Design review of a helical minibinder against a bacterial metal-sulfur cluster assembly factor

A tryptophan ended the target's chain, with another just two places before it. The target was a bacterial metal-sulfur cluster assembly factor, possibly one domain of the full protein, and the binder was a 78-residue minibinder that met it with two helices.

Target sequence: MVDKEKVITALRDVYDPEIGVNVVDLGLIKELKIDNDNVTVDMVLTIPGCPLREYMISQVRETVESVEGVKSVTVNLLDDVWSW

Starting binder sequence: SPNSPEGRREREIRMIMEMIRRKERILRKLRRELAEVRSSPDAGSREGRREMRMLRYFIRALIVRIRRLRRRLARAQA

Computed backbone of the complex, before any changes:
């Protein structure tokens, strides 16, 4: 069973390249769903059309994939304006 | 040519300037939000004080990054 708190803790190591604060503290992670060993992350970026969009998605995916028990990760970028 | 030393330097300068412009846009947004919280009836509440602390933290972090980029830009232009 994947531990949600371990996923959140791991995501504190992923930093927004615009502000330099981790994605959890900035409120960029909007929802985290765990279904057995499958993790879905719903997130926003600090600005729409960020040129580092793909980098951010890959950093989040790789970080969550490294957590014990995780077998698949889906990262959804929401259309919402960043709001903490 | 774009692959010459001068062309690579020019591309780096443009890239750094774009990074600064994006961050300055975010900084203006955060400063407006901070001003709005300060002027609200709830500014003195626990929630209002927490909101202002978080906004100031984000603003400070962003200012540090802009300063680093401006130093990098100055080096690239020298």
């Amino acid at each position: 069973m994947v531990d949600k708190e371990k996923v959140i803790t791991a995501l504190r190591d992923v930093y927004d390249p615009e502000i330099g604060v981790n994605v959890v503290d900035l409120g960029l992670i909007k929802e985290l769903k765990i279904d057995n060993d499958n993790v879905t992350v719903d997130m926003v970026l600090t600005i729409p059309g960020c040129p580092l969009r793909e980098y951010m998605i890959s950093q989040v995916r790789e970080t969550v994939e490294s957590v014990e028990g995780v077998k698949s990760v889906t990262v959804n970028l929401l259309d919402d304006v960043w709001s903490w | 040519s774009p692959n010459s030393p001068e062309g690579r330097r020019e591309r780096e300068i443009r890239m750094i300037m774009e990074m600064i412009r994006r961050k300055e846009r975010i900084l203006r947004k955060l400063r407006r939000e901070l001003a709005e919280v300060r002027s609200s009836p709830d500014a003195g509440s626990r929630e209002g004080r927490r909101e202002m602390r978080m906004l100031r933290y984000f603003i400070r972090a962003l200012i540090v990054r802009i300063r680093r980029l401006r130093r990098r830009l100055a080096r690239a232009q020298a």

All structures and outcomes here came from computational prediction, and none was measured.

In the starting model, the binder's first helix faced the target's Glu18, Ile47 and Pro51, and its second faced Val21 and Leu26. Both reached the target's Ile19 and terminal Trp84. Each step mutated the best design up to that point, called the parent.

Step 1 combined K23E and A61G. The binder's Lys23 had formed a salt bridge with the target's Glu18 and a hydrogen bond to the backbone of Pro17, while Ala61 only grazed Ile19 and Val21. The predicted verdict was a severely impaired binder, and the parent stood. The variant had no reliable pose. Glutamate may have repelled Glu18 and glycine may have loosened the second helix, but the effects could not be separated.

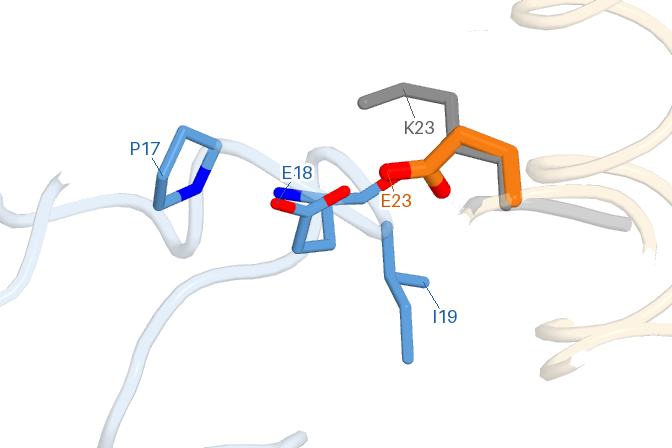
K23E on the parent's pose near the target's Pro17, Glu18 and Ile19, with the old side chain gray, the new one orange and target residues blue. Here and below, any dashes link polar atoms that lie close in one sampled model; the text follows the consensus of the predictions, so the two can differ.

Step 2 tried L62Y, replacing a binder leucine that rested against the target's Ile19. Predicted binding worsened sharply, and the mutation was dropped. No dependable complex emerged. A long, rigid ring with a polar tip probably could not fit where leucine had.

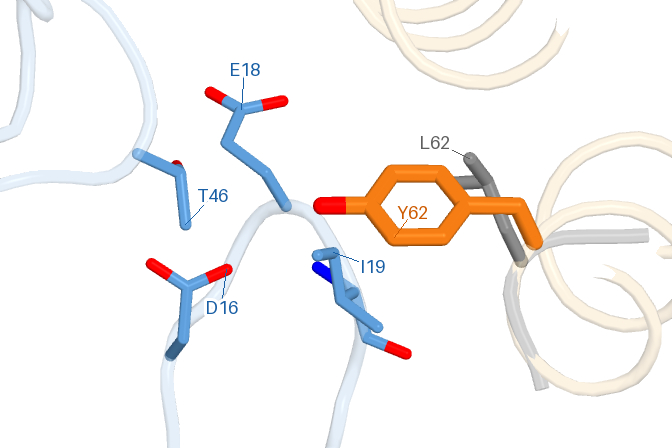
L62Y on the parent's pose, with the target's Asp16, Glu18, Ile19 and Thr46.

Step 3 made F58Y in the second helix, where Phe58 lay against the target's Val21, Leu26 and Trp84. Compared with the parent, it was predicted to reduce affinity greatly and was discarded. The binder could no longer be placed with confidence. Since only a hydroxyl had been added, this largely nonpolar patch seemed to lack either room or a hydrogen-bonding partner for it.

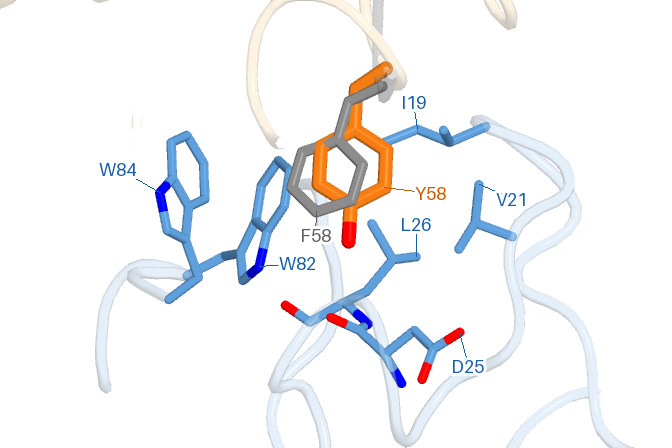
F58Y on the parent's pose, with the target's Ile19, Val21, Asp25, Leu26, Trp82 and Trp84.

Step 4 paired K29R with L30V. The binder's Lys29 had brushed the target's Trp82, and Leu30 had packed against Trp82 and Trp84. What followed for predicted binding was a large impairment, so neither was kept. The pose was uncertain. Valine's shorter reach and poorer fit to a helix may have mattered, though arginine could also have been responsible.

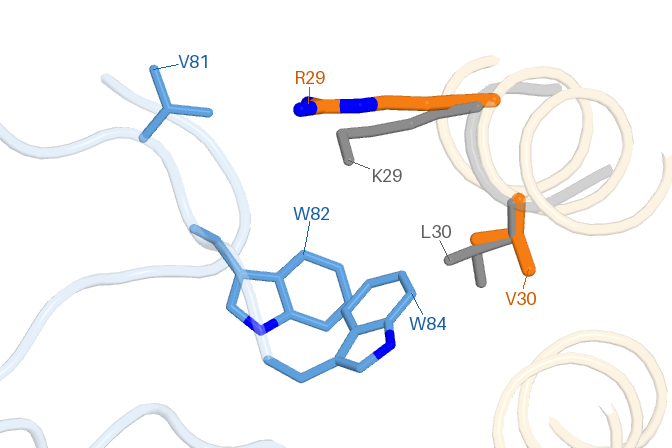
K29R and L30V on the parent's pose, with the target's Val81, Trp82 and Trp84.

Step 5 brought together R22K, I26V, L62F and R65E. Arg22 had bridged to the target's Glu18 and touched Ile47 and Pro51, while Ile26 sat against Glu18, Ile19 and Ile47. Leu62 met Ile19, and Arg65 lay along Ile19 and Gly20, hydrogen bonding to the Pro17 backbone. The mutant was expected to bind far less avidly than the parent and was set aside. It gave no trustworthy pose. Placing an acid near Glu18 was one plausible cause among several.

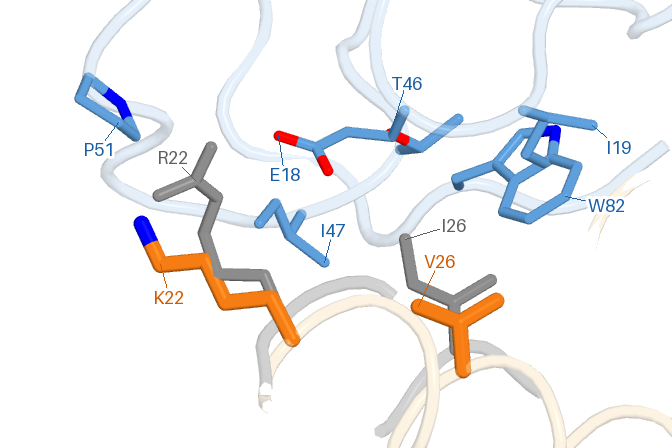
I26V and R22K on the parent's pose, with the target's Glu18, Ile19, Thr46, Ile47, Pro51 and Trp82.

Step 6 tested K29V alone, at the lysine that skimmed the target's Trp82. Were it adopted, the prediction ran, the target would be held much more weakly, so lysine stayed. No convincing pose was found. The slight original contact did not explain so large a loss, although valine's low helix propensity might have contributed.

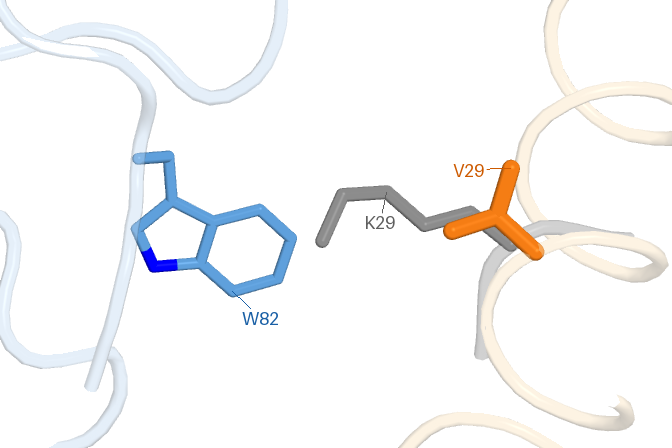
K29V on the parent's pose, with the target's Trp82.

Step 7 changed the first helix with R25M, K29Q, L30F and E33Y. Arg25 had only glanced off the target's Ile47, and Lys29 off Trp82. Leu30 had contacted both terminal-region tryptophans, and Glu33 had leaned on Trp84. The computed verdict was a badly impaired binder, and the set was rejected. Its placement was unreliable. The new rings may have crowded the target's tail, but this variant also lacked Lys29.

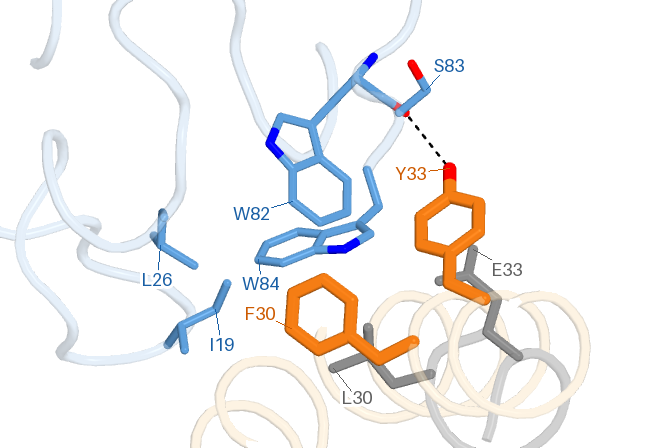
L30F and E33Y, with the target's Ile19, Leu26, Trp82, Ser83 and Trp84.

Step 8 tried R25I, at the binder arginine that made scant contact with the target's Ile47. Predicted binding improved, and the variant became the parent. Ile25 packed against Ile47, probably because a compact hydrocarbon suited that exposed nonpolar side chain better than a flexible, charged one. Elsewhere, the binder's Lys29 settled onto Trp82 and Met54 onto Trp84, while Lys23 lost its hydrogen bond to Pro17 and Leu30 came away from Trp84.

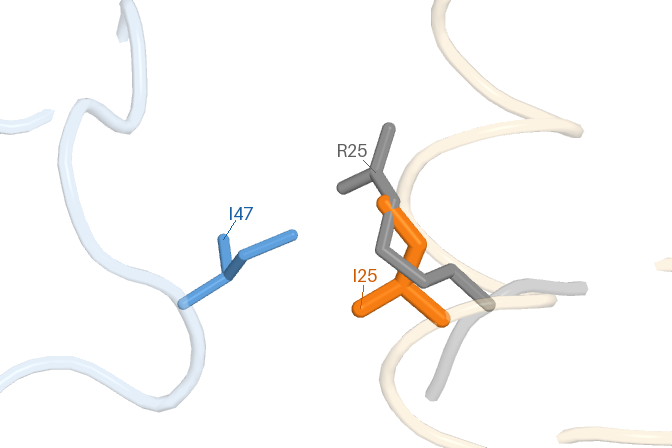
R25I, with the target's Ile47.

Step 9 combined K23R, R46A, R50Y and E51K. Lys23 still had its salt bridge to the target's Glu18, Arg46 had no lasting contact, and Arg50 and Glu51 were now only just touching Trp84. Relative to the parent, the set was predicted to enhance affinity, and all of it was carried forward. Arg23 kept the salt bridge and hydrogen bonded to the backbones of Pro17 and Glu18, though Arg22 stopped packing on Glu18. Tyr50 and Lys51 both lay against Trp84, and Ala46 stayed clear of the target. Arginine's extra donors plausibly suited the loop's carbonyls, and a ring and a long lysine chain suited the indole, but no mutation could be credited individually.

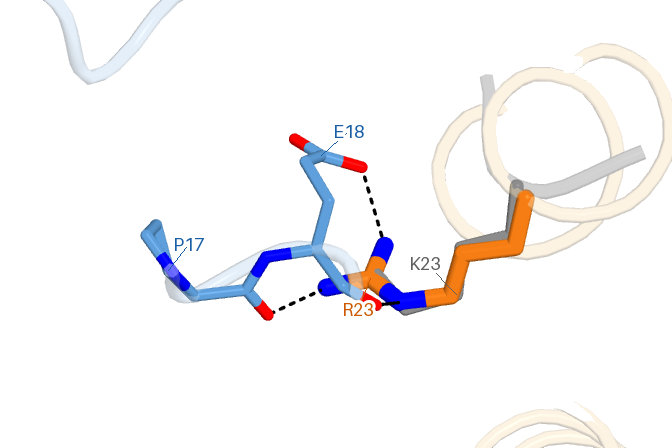
K23R, with the target's Pro17 and Glu18.

Step 10 introduced R22L, R23F, L62H and R65L. The binder's Arg22 and Arg23 had both formed salt bridges with the target's Glu18, Leu62 had rested on Ile19, and Arg65 had covered Ile19 and Gly20. The predicted consequence was a steep loss of binding, and the parent remained. No pose could be trusted. Stripping the positive charges from around Glu18 was a likely cause, though Leu62 had been replaced too.

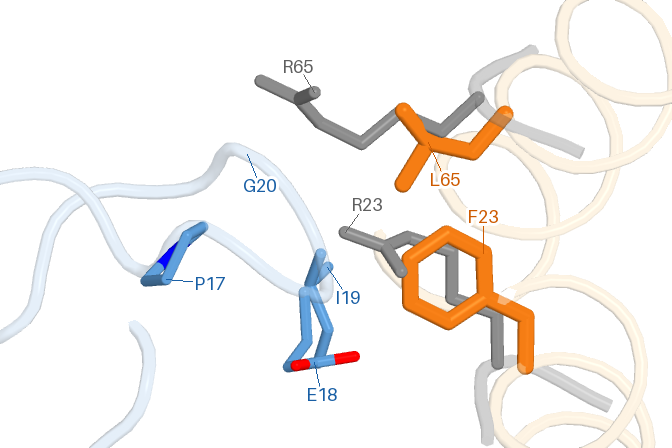
R65L and R23F on the parent's pose, with the target's Pro17, Glu18, Ile19 and Gly20.

Step 11 made K51N, Y57F, A61H and R65I. Lys51 had packed on the target's Trp84, Tyr57 on Val21, and Arg65 on Ile19 and Gly20, while Ala61 was in faint contact with Ile19 and Val21. This mutant was expected to bind less avidly than the parent and was not kept. Asn51 held onto Trp84 and added a hydrogen bond, Phe57 and His61 both met Val21, and Ile65 reached Ile19 but not Gly20. The binder's Glu33 gained a hydrogen bond to the Trp84 backbone, and Phe58 gained Trp82 as Lys29 lost it. Giving up Arg65's reach and charge may have outweighed the additions, but the contacts did not settle the matter.

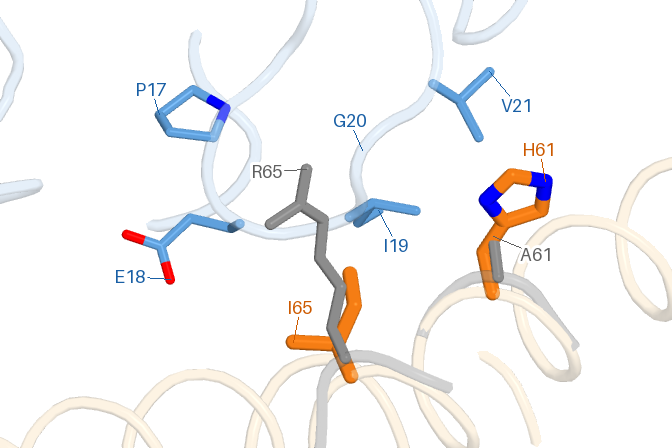
R65I and A61H, with the target's Pro17, Glu18, Ile19, Gly20 and Val21.

Step 12 paired I26S with E33F. Ile26 had nestled among the target's Glu18, Ile19 and Ile47, whereas Glu33 by now hardly met Trp84. With these adopted, the target was predicted to be held far more weakly, so both were dropped. The arrangement of the complex was uncertain. Serine probably left a gap between the target's isoleucines, although the phenylalanine was never tested separately.

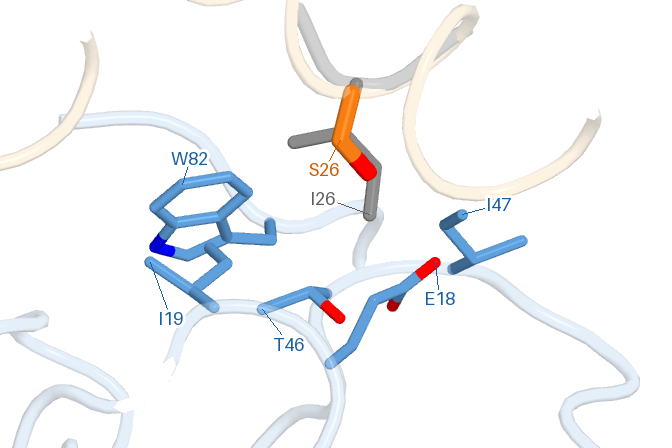
I26S, with the target's Glu18, Ile19, Thr46, Ile47 and Trp82.

Step 13 tried L62R, at the leucine lying on the target's Ile19. The modelled verdict was a heavily impaired binder, and leucine was retained. There was no credible pose. Although the target had acidic residues nearby, this spot appeared to favor a nonpolar side chain of modest size, consistent with the result for tyrosine.

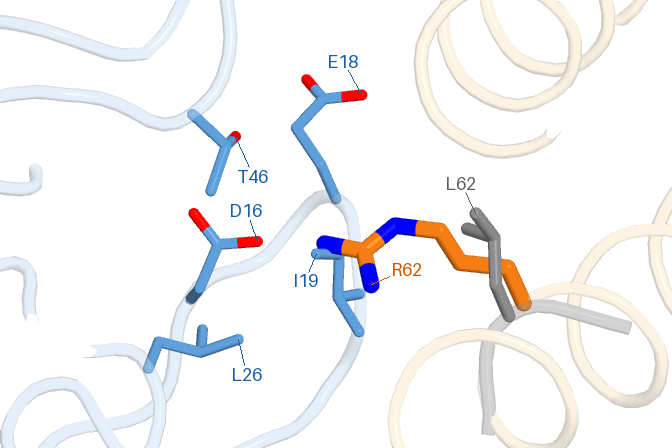
L62R on the parent's pose, with the target's Asp16, Glu18, Ile19, Leu26 and Thr46.

Step 14 combined A61S and L69A. Ala61 had lightly touched the target's Ile19 and Val21, and Leu69 had no persistent contact. Predicted binding improved, and both mutations entered the parent. Ser61 hydrogen bonded to the Ile19 backbone, while Ala69 remained off the interface. The binder's Arg65 gained a hydrogen bond to the Glu18 backbone as Arg23 lost its own. A small hydroxyl seemed well matched to this close approach to the loop, though an indirect effect of L69A could not be excluded.

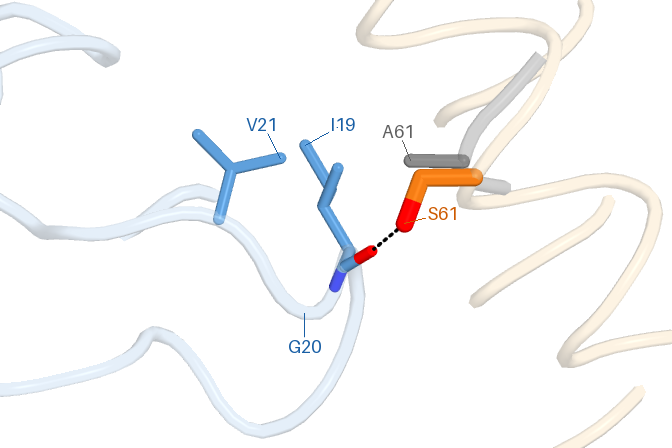
A61S, with the target's Ile19, Gly20 and Val21.

Step 15 tested L55Y, where the binder's leucine packed against the target's Trp84. It was predicted to leave affinity about the same, and the parent was unchanged. Tyr55 also lay on Trp84, while the binder's Met54 lost contact with Asp25. The position apparently had room for a ring but drew no net benefit from one.

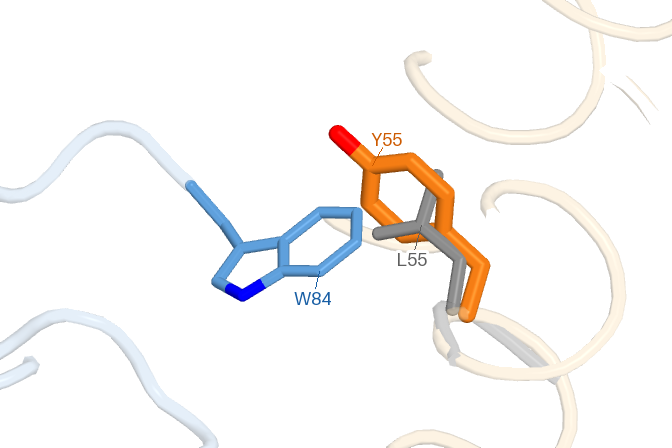
L55Y, with the target's Trp84.

Step 16 paired L30V with Y57G. Leu30 had rested on the target's Trp82, and Tyr57 on Val21. A large impairment of predicted binding followed, and neither was adopted. Val30 still touched Trp82, but Gly57 made no lasting contact. The binder's Phe58 gained Trp82 and lost Asp25, and Arg23 regained its hydrogen bond to the Glu18 backbone. Uncovering Val21 and putting glycine in a helix offered a likely explanation, but L30V had also been present in the large loss at step 4.

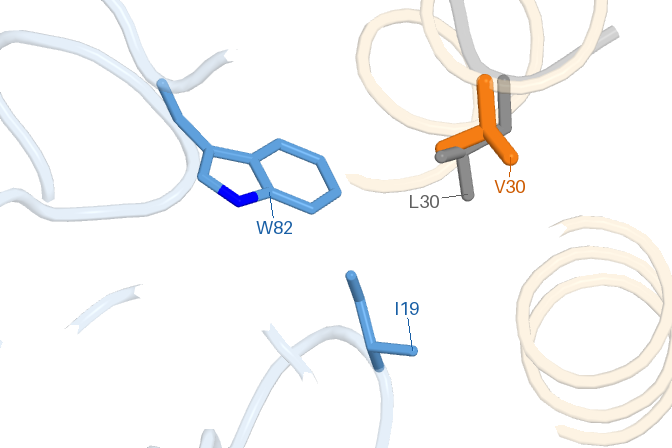
L30V, with the target's Ile19 and Trp82.

The best design overall came from step 14 and carried K23R, R25I, R46A, R50Y, E51K, A61S and L69A. It was predicted to bind far better than the starting design, with a confidently modelled interface.

Final binder sequence: SPNSPEGRREREIRMIMEMIRRREIILRKLRRELAEVRSSPDAGSAEGRYKMRMLRYFIRSLIVRIRRARRRLARAQA

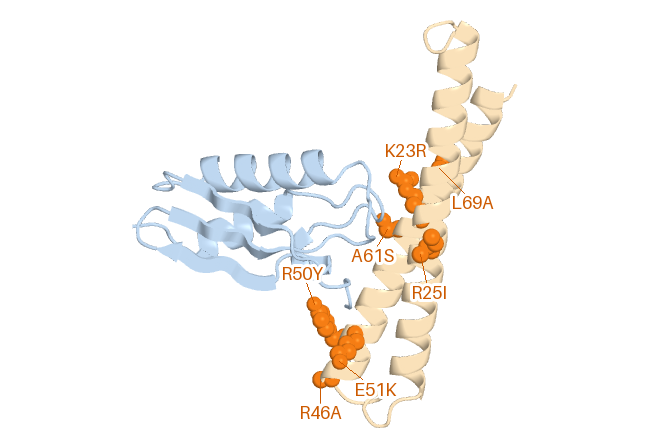
The whole final complex, with the target pale blue, the binder pale orange and side chains that differ from the start as orange spheres.

Around the target's loop from Pro17 to Val21, the predictions favored positive charge and hydrogen-bond donors. The binder's Arg22 and Arg23 paired with Glu18, while Arg23, Ser61 and Arg65 bonded to the loop backbone. Beside these, they favored closely fitted nonpolar groups: Ile25 on Ile47, Ile26 between Ile19 and Ile47, Leu62 on Ile19, and Phe58 against Val21, Leu26 and Trp84, with the ring of Tyr57 covering Val21. The target's tail was best served by long or aromatic side chains, with Lys29 and Leu30 on Trp82, and Tyr50, Lys51, Met54 and Leu55 around Trp84.

The clearest things to avoid, each predicted from a single mutation, were tyrosine or arginine at binder position 62, tyrosine at 58 and valine at 29. Evidence from combined mutations also argued, less firmly, against removing the positive charges near Glu18, shrinking Ile26 or Leu30, and placing glycine in the second helix. The predicted gains came with changes at lightly engaged positions and a conservative lysine-to-arginine swap, while the nonpolar center of the interface stayed intact.